# Recognizing an exposed sheet on an OsmC family protein

An exposed β-sheet is an awkward surface to bind. On this OsmC family protein from Eubacteriales, the site mixes isoleucines with acidic and other polar side chains. A binder must cover the hydrocarbon while giving the neighboring polar groups either a partner or access to water. The candidate is a 66-residue minibinder that lays two helices against this surface.

Target sequence: MITASQTKTPYCVTITNGDTSVYSDVAKERGGKEKAFRPHEFLCAAYASCFHITLCKLLDKEKLSYEQVIVSVDLDRSVEGQTKFLYQCEIIGAIENAKKEELMKKASRCPIGLSLEQTILFEPFN

Starting binder: GRLSRAEQQRLFRDFFRRIRRFSSAVDAAAARLSGEARRRLYRANSRIVQAAYRAFFRLRRRLQRQ

Predicted complex (target, then binder):
Amino acid sequence: MITASQTKTPYCVTITNGDTSVYSDVAKERGGKEKAFRPHEFLCAAYASCFHITLCKLLDKEKLSYEQVIVSVDLDRSVEGQTKFLYQCEIIGAIENAKKEELMKKASRCPIGLSLEQTILFEPFN
Amino acid sequence: GRLSRAEQQRLFRDFFRRIRRFSSAVDAAAARLSGEARRRLYRANSRIVQAAYRAFFRLRRRLQRQ
């Protein structure tokens, strides 16, 4: 469970799972602090981390050695009625390009990616 | 910040294009190597790419603060 709690700074909240915490706020020009994640960046972080973990598990399963994996994610909401998750992935290592593309395609359908393709419902706890 | 969302995404696309060009050049050089030399090349590649990401984030921060 994730909880957002008020801080002394307006529009700045603590985000916690009970073990670790990070800050979330609005952009500085909107009265926020620039050293915190903005709310939409948590959507990007969920997809980026899930993608990265899934990809590394796929690489390990095939016993493929790599030096680095980097996943970058941003939102494009410029078209009304849709939200695009724009992503970029680098696999650094002596791996065939066709294999990298195959595994990146599989990882793009990570658990969070699949959830984001579903109907999204908002329901209070009972 | 100083940058619109469209300008920021253009900066991201330009940065990722440069990363891809660099990676392609490294792959071409690596095709002429084997064993430890190839592994060393990809380790250097990883360090350079990590430094490029740090420099890019520093630049973004500066442009948004102006």
């Amino acid at each position: 469970m994730i909880t957002a709690s008020q801080t002394k700074t307006p529009y700045c909240v603590t985000i916690t799972n009970g073990d670790t915490s990070v800050y979330s706020d609005v952009a500085k020009e909107r009265g926020g602090k620039e050293k915190a994640f903005r709310p939409h960046e948590f959507l990007c972080a969920a997809y980026a981390s899930c993608f990265h973990i899934t990809l590394c598990k796929l690489l390990d399963k095939e016993k493929l050695s790599y030096e680095q994996v980097i996943v970058s994610v941003d939102l494009d909401r410029s078209v009304e009625g849709q939200t695009k998750f724009l992503y970029q992935c680098e696999i650094i290592g002596a791996i065939e390009n066709a294999k990298k593309e195959e595994l990146m395609k599989k990882a793009s359908r990570c658990p969070i990616g699949l959830s984001l393709e579903q109907t999204i419902l908002f329901e209070p706890f009972n | 910040g100083r940058l619109s969302r469209a300008e920021q995404q253009r900066l991201f696309r330009d940065f990722f294009r440069r990363i891809r060009r660099f990676s392609s050049a490294v792959d071409a050089a690596a095709a002429r190597l084997s064993g430890e030399a190839r592994r060393r090349l990809y380790r250097a590649n990883s360090r350079i790419v990590q430094a490029a990401y740090r420099a890019f984030f520093r630049l973004r921060r500066r442009l948004q603060r102006q």

All structures and binding effects described here come from computation, not from experiment. Each round mutates the parent, meaning the best design so far. Mutations are always in the binder, and target residues are identified as such.

## Round 1

With R5->Q and F16->T in place, the target is predicted to be engaged far worse than by the parent. Both lie in helix 1. Glutamine keeps the hydrogen bond to the backbone of target L75 but reduces a salt bridge with target D74 to a neutral hydrogen bond. F16 covers target S72 and Q88, whereas threonine reaches only Q88. The pose shifts, and binder I19 leaves target E90.

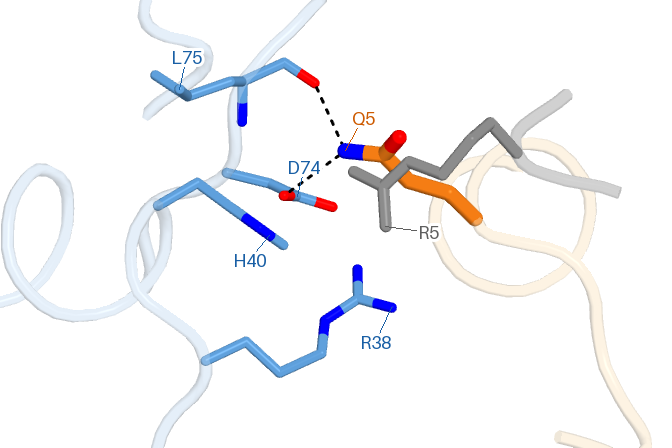
R5->Q near target D74 and L75, with the old side chain gray, the new one orange and target residues blue. The close-ups each come from a single predicted structure, whose polar contacts are dashed; the text follows the consensus of the predictions, so the two can differ.

## Round 2

The F16->Q, Y42->R form of the binder is expected to grip the target far less tightly. No reliable pose emerges. In the parent, Y42 of helix 2 rests on target I92, G93 and A94, and trading both aromatic rings for flexible polar chains plausibly removes too much packing surface.

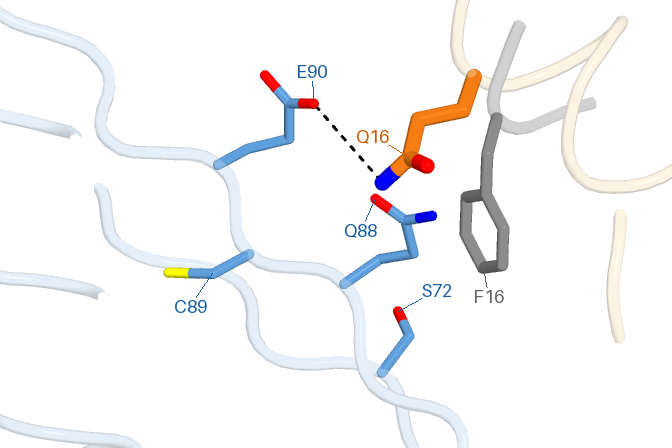
F16->Q beside target S72, Q88 and E90.

## Round 3

For the R5->Q, F16->T, S46->I variant, predicted affinity declines steeply. Isoleucine offers more hydrocarbon than serine where helix 2 meets target I92, but it does not rescue the pair from round 1. The binder cannot be placed with confidence, so its new contacts are unknown.

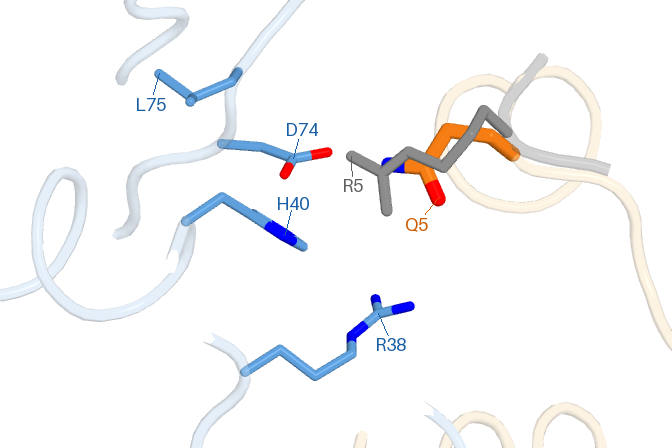
R5->Q near target D74 and L75, with the variant laid onto the parent's pose.

## Round 4

The mutations R5->K, R38->Y and N45->H lower the computed affinity. Lysine preserves the bonds to target D74 and L75, while in helix 2 the tyrosine still touches target A94 and the histidine target I92. Binder R43 loses its salt bridge to target E67, but new hydrogen bonds form elsewhere, so the contacts give no clear explanation.

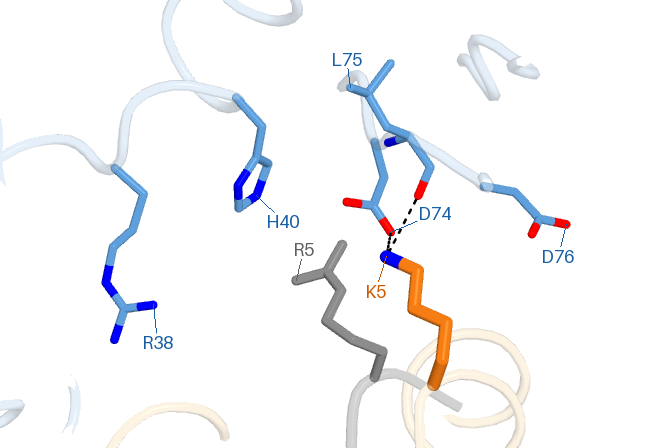
R5->K beside target D74, L75 and D76.

## Round 5

When G1->Q, Q9->R and Y53->R are introduced into the parent, predicted binding falls sharply. The modelled placement is uncertain. G1 has no steady contact to lose, but Q9 in helix 1 hydrogen-bonds to the backbone of target L75. Y53 in helix 2 packs on target I70 and hydrogen-bonds to target S72 and E90, a dual role that arginine may fill poorly.

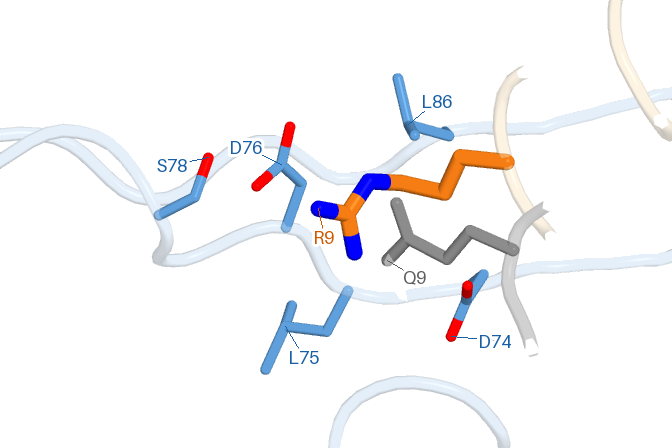
Q9->R near target L75, D76 and L86.

## Round 6

With F12->I, R43->H and Y53->W in place, modelled engagement is much poorer than the parent's. No dependable pose is found. The mutations remove the helix 1 ring that lies against target D74, the arginine paired with target E67, and the hydroxyl of Y53. Any of these losses could contribute.

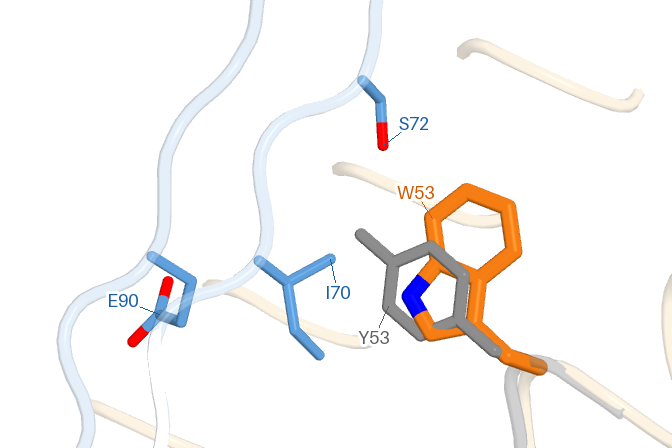
Y53->W among target I70, S72 and E90.

## Round 7

The Y42->G, Y53->L form is predicted to hold the target far more loosely. Glycine only grazes target E67 and I92, and may also destabilize helix 2. Leucine still packs on target I70 but cannot make the tyrosine's hydrogen bonds. The binder shifts, and its R5 loses hold of target D74 and L75.

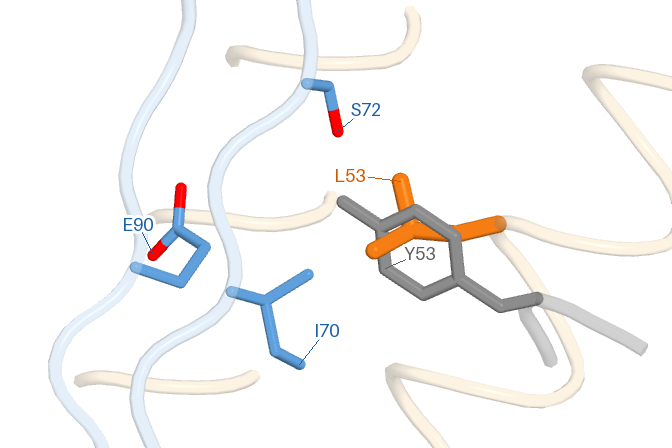
Y53->L beside target I70, S72 and E90.

## Round 8

For the R5->Q, S23->V, S46->I variant, predicted affinity improves. In helix 1, valine reaches target I92 where serine made no steady contact. From helix 2, I46 packs on the same residue and extends to target E67 and Q68. Q5 gives up the salt bridge but keeps the backbone bond to target L75, and in the shifted pose binder R20 bonds to the backbone of target C89.

Enclosing an exposed isoleucine from both helices is a likely source of the gain, although no single mutation is isolated. This variant becomes the parent.

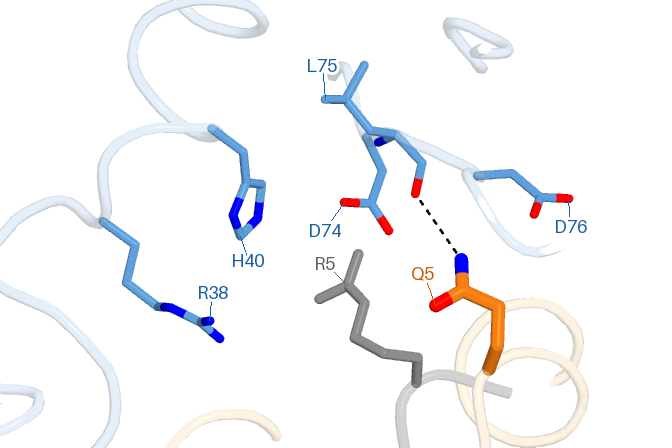
R5->Q near target D74, L75 and D76.

## Round 9

The combination R2->Q, I19->F and Y42->L brings a large drop in computed affinity. No trustworthy pose results. Replacing R2 should relieve a repulsion with target R38. However, phenylalanine may crowd the place where I19 meets target E90, and leucine cannot reproduce the hydrogen bond that Y42 now makes to the backbone of target A94.

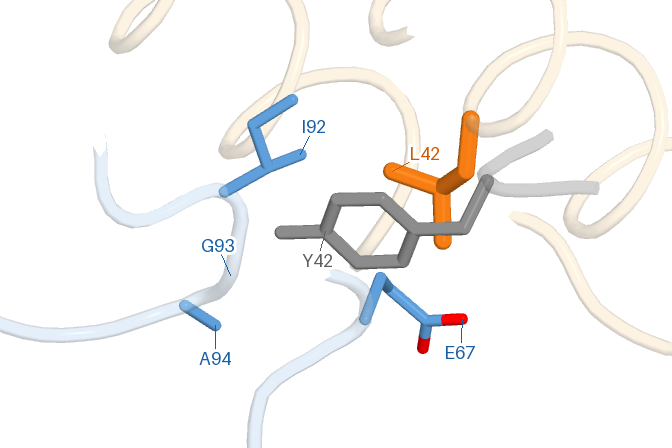
Y42->L beside target E67, I92, G93 and A94.

## Round 10

When F16->Y and R65->A are introduced, predicted binding declines. Tyrosine packs on target S72 and Q88 as phenylalanine does, and R65, in the binder's tail, gives up only a glancing contact with target E34. Helix 1 loses contacts with target D74, L75 and L86, perhaps because accommodating the hydroxyl disturbs its seating.

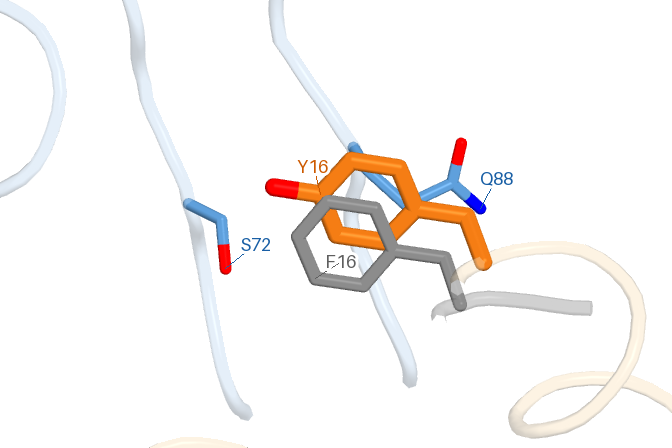
F16->Y against target S72 and Q88.

## Round 11

With R38->K and Y53->K in place, the target is expected to be engaged less well. Binder position 38 loses a faint contact with target A94. K53 packs on target I70, hydrogen-bonds to target S72 and forms a salt bridge with target E90, but binder R20 loses its bond to the target backbone. An exposed ion pair may be poor compensation for a rigid ring.

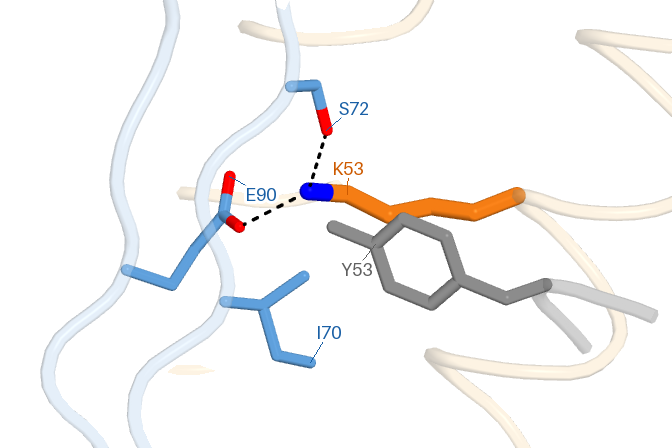
Y53->K among target I70, S72 and E90.

## Round 12

The V49->W, Y53->S form has a much weaker predicted grip. Its position on the target is unresolved. Tryptophan may be too large where V49 of helix 2 meets target I92, while serine, one turn along, is probably too short to cover target I70.

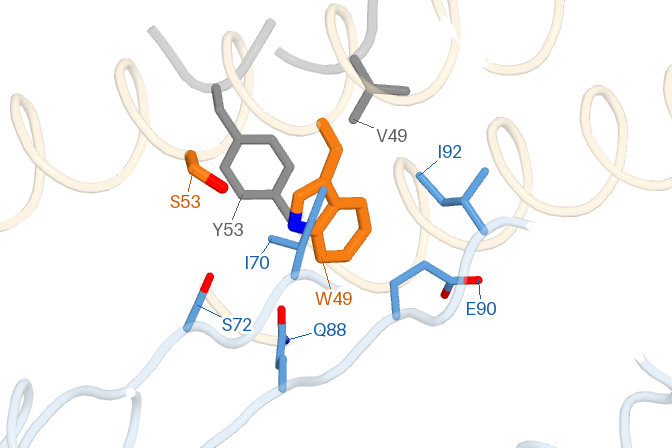
V49->W and Y53->S near target I70, E90 and I92.

## Round 13

For the Q50->L, F57->Q variant, modelled affinity rises. Both positions are in helix 2. Q50 only brushes target Q68, whereas leucine packs on target I70, alongside binder Y53. Position 57 has no steady contact before or after. Better hydrophobic cover of target I70 is the natural inference, though contacts also rearrange elsewhere. Both mutations pass into the new parent.

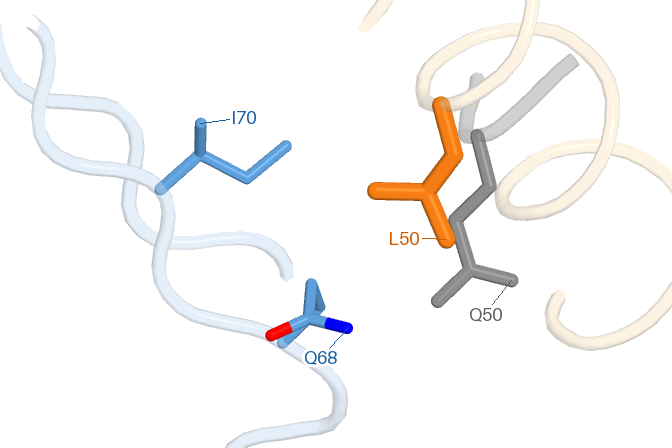
Q50->L beside target Q68 and I70.

## Round 14

Together, I46->V and R65->N are predicted to weaken binding greatly. Valine touches the same target residues, E67, Q68 and I92, and the tail contacts at position 65 are marginal in both forms. Yet binder D27 and Y42 lose their backbone bonds to target G93 and A94. The shorter side chain may subtly alter how the helices sit near this loop, although the tail mutation cannot be excluded.

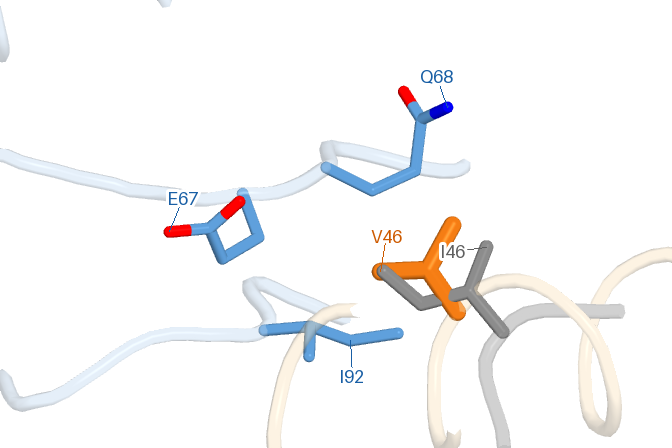
I46->V against target E67, Q68 and I92.

## Round 15

When R20->G, Y53->S and Q66->Y are introduced, computed binding declines. R20 in helix 1 bonds to the backbone of target C89 and forms salt bridges with target E90 and E101, whereas glycine scarcely reaches E90. Serine loses target I70. The terminal tyrosine finds a new contact on target R30, evidently too little to offset these losses.

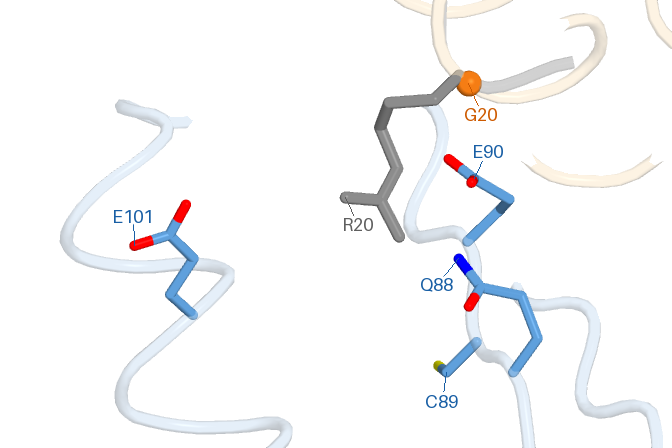
R20->G near target C89, E90 and E101.

## Round 16

With Q8->L, F16->T and S24->N in place, the target is predicted to be engaged better than by the parent. All three lie in helix 1. L8, like Q8, has no steady contact, and N24 gains only a light touch on target N97. Threonine keeps target Q88 and releases S72, while binder Q5 and Q9 regain hydrogen bonds to target L75 and D76, respectively.

These contacts do not single out a cause. F16->T also appears in the weaker variants of rounds 1 and 3, so its effect may depend on its companions, including the added packing around target I92 and I70. This variant becomes the parent.

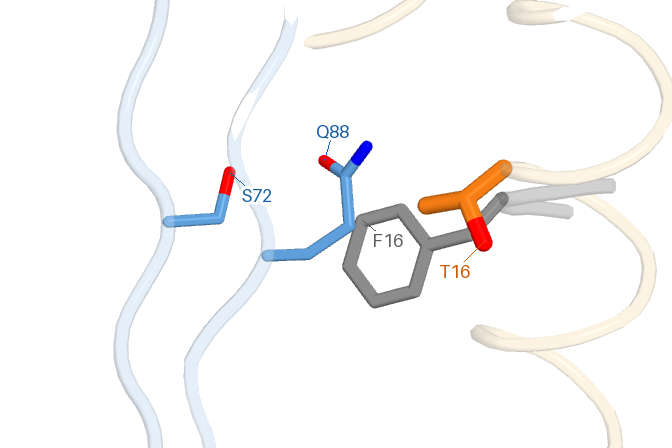
F16->T beside target S72 and Q88.

## Round 17

The I19->Y, V49->F, R65->N form is expected to grip far less tightly. No credible pose is obtained. R65 has no steady contact in the parent, whereas I19 and V49 rest on target E90 and I92. As in rounds 9 and 12, aromatic rings at these positions may overfill the interface.

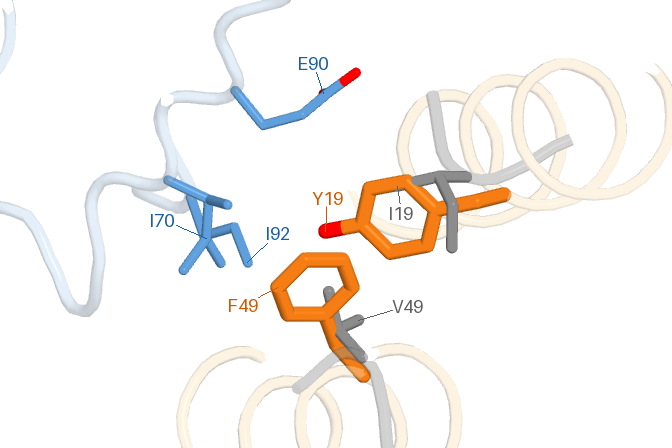
V49->F and I19->Y near target I70, E90 and I92.

## Round 18

For the Q5->K, Y42->N, Y53->T variant, predicted affinity falls steeply. Lysine leaves target L75 and D76 for S78. Asparagine hydrogen-bonds to target E67 but abandons I92, G93 and A94, and threonine loses target I70 and Q88. Small polar residues seem unable to replace the tyrosines' broad coverage.

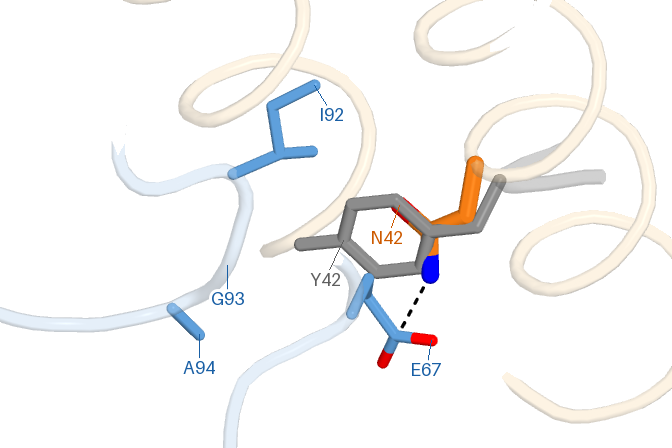
Y42->N beside target E67, I92, G93 and A94.

## What the predictions favor

The best design is that of round 16, predicted to bind far better than the starting binder and with a confidently modelled interface. It carries R5->Q, Q8->L, F16->T, S23->V, S24->N, S46->I, Q50->L and F57->Q.

Final binder: GRLSQAELQRLFRDFTRRIRRFVNAVDAAAARLSGEARRRLYRANIRIVLAAYRAFQRLRRRLQRQ

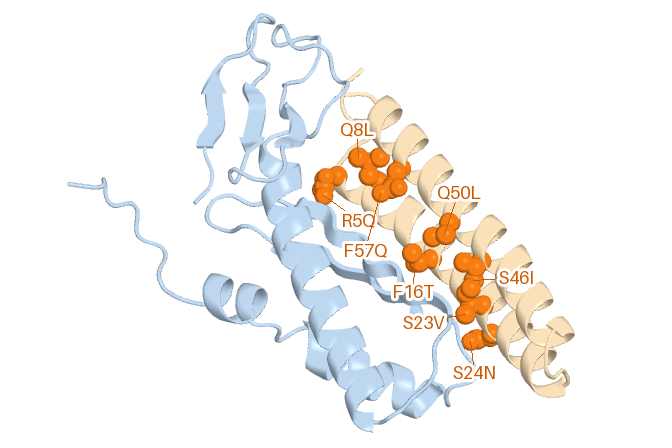
The final complex, with the target pale blue, the binder pale orange and side chains that differ from the start as orange spheres.

The predictions favor close aliphatic cover of the target's exposed isoleucines: binder V23, I46 and V49 on target I92, and binder L50 on target I70. Tyrosines at binder positions 42 and 53 combine packing with hydrogen bonds, to the backbone of target A94 and to target Q88, respectively. Binder F12 and T16 also cover target Q88, and binder I19 rests on target E90.

Polar partners surround this core. Binder Q5, R20 and D27 bond to the target backbone at L75, C89 and G93, and binder Q9 bonds to target D76. Binder arginines 20, 60 and 61 meet the target's acidic E90 and E101, D74, and E41, in that order, while binder D27 pairs with target K100.

Because mutations come in groups, the cautions are inferences. The predictions argue against replacing either tyrosine, placing aromatic rings at binder positions 19 or 49, and shortening I46 or R20. On this acidic sheet, they favor well-fitted packing and backbone hydrogen bonds over simply adding positive charge.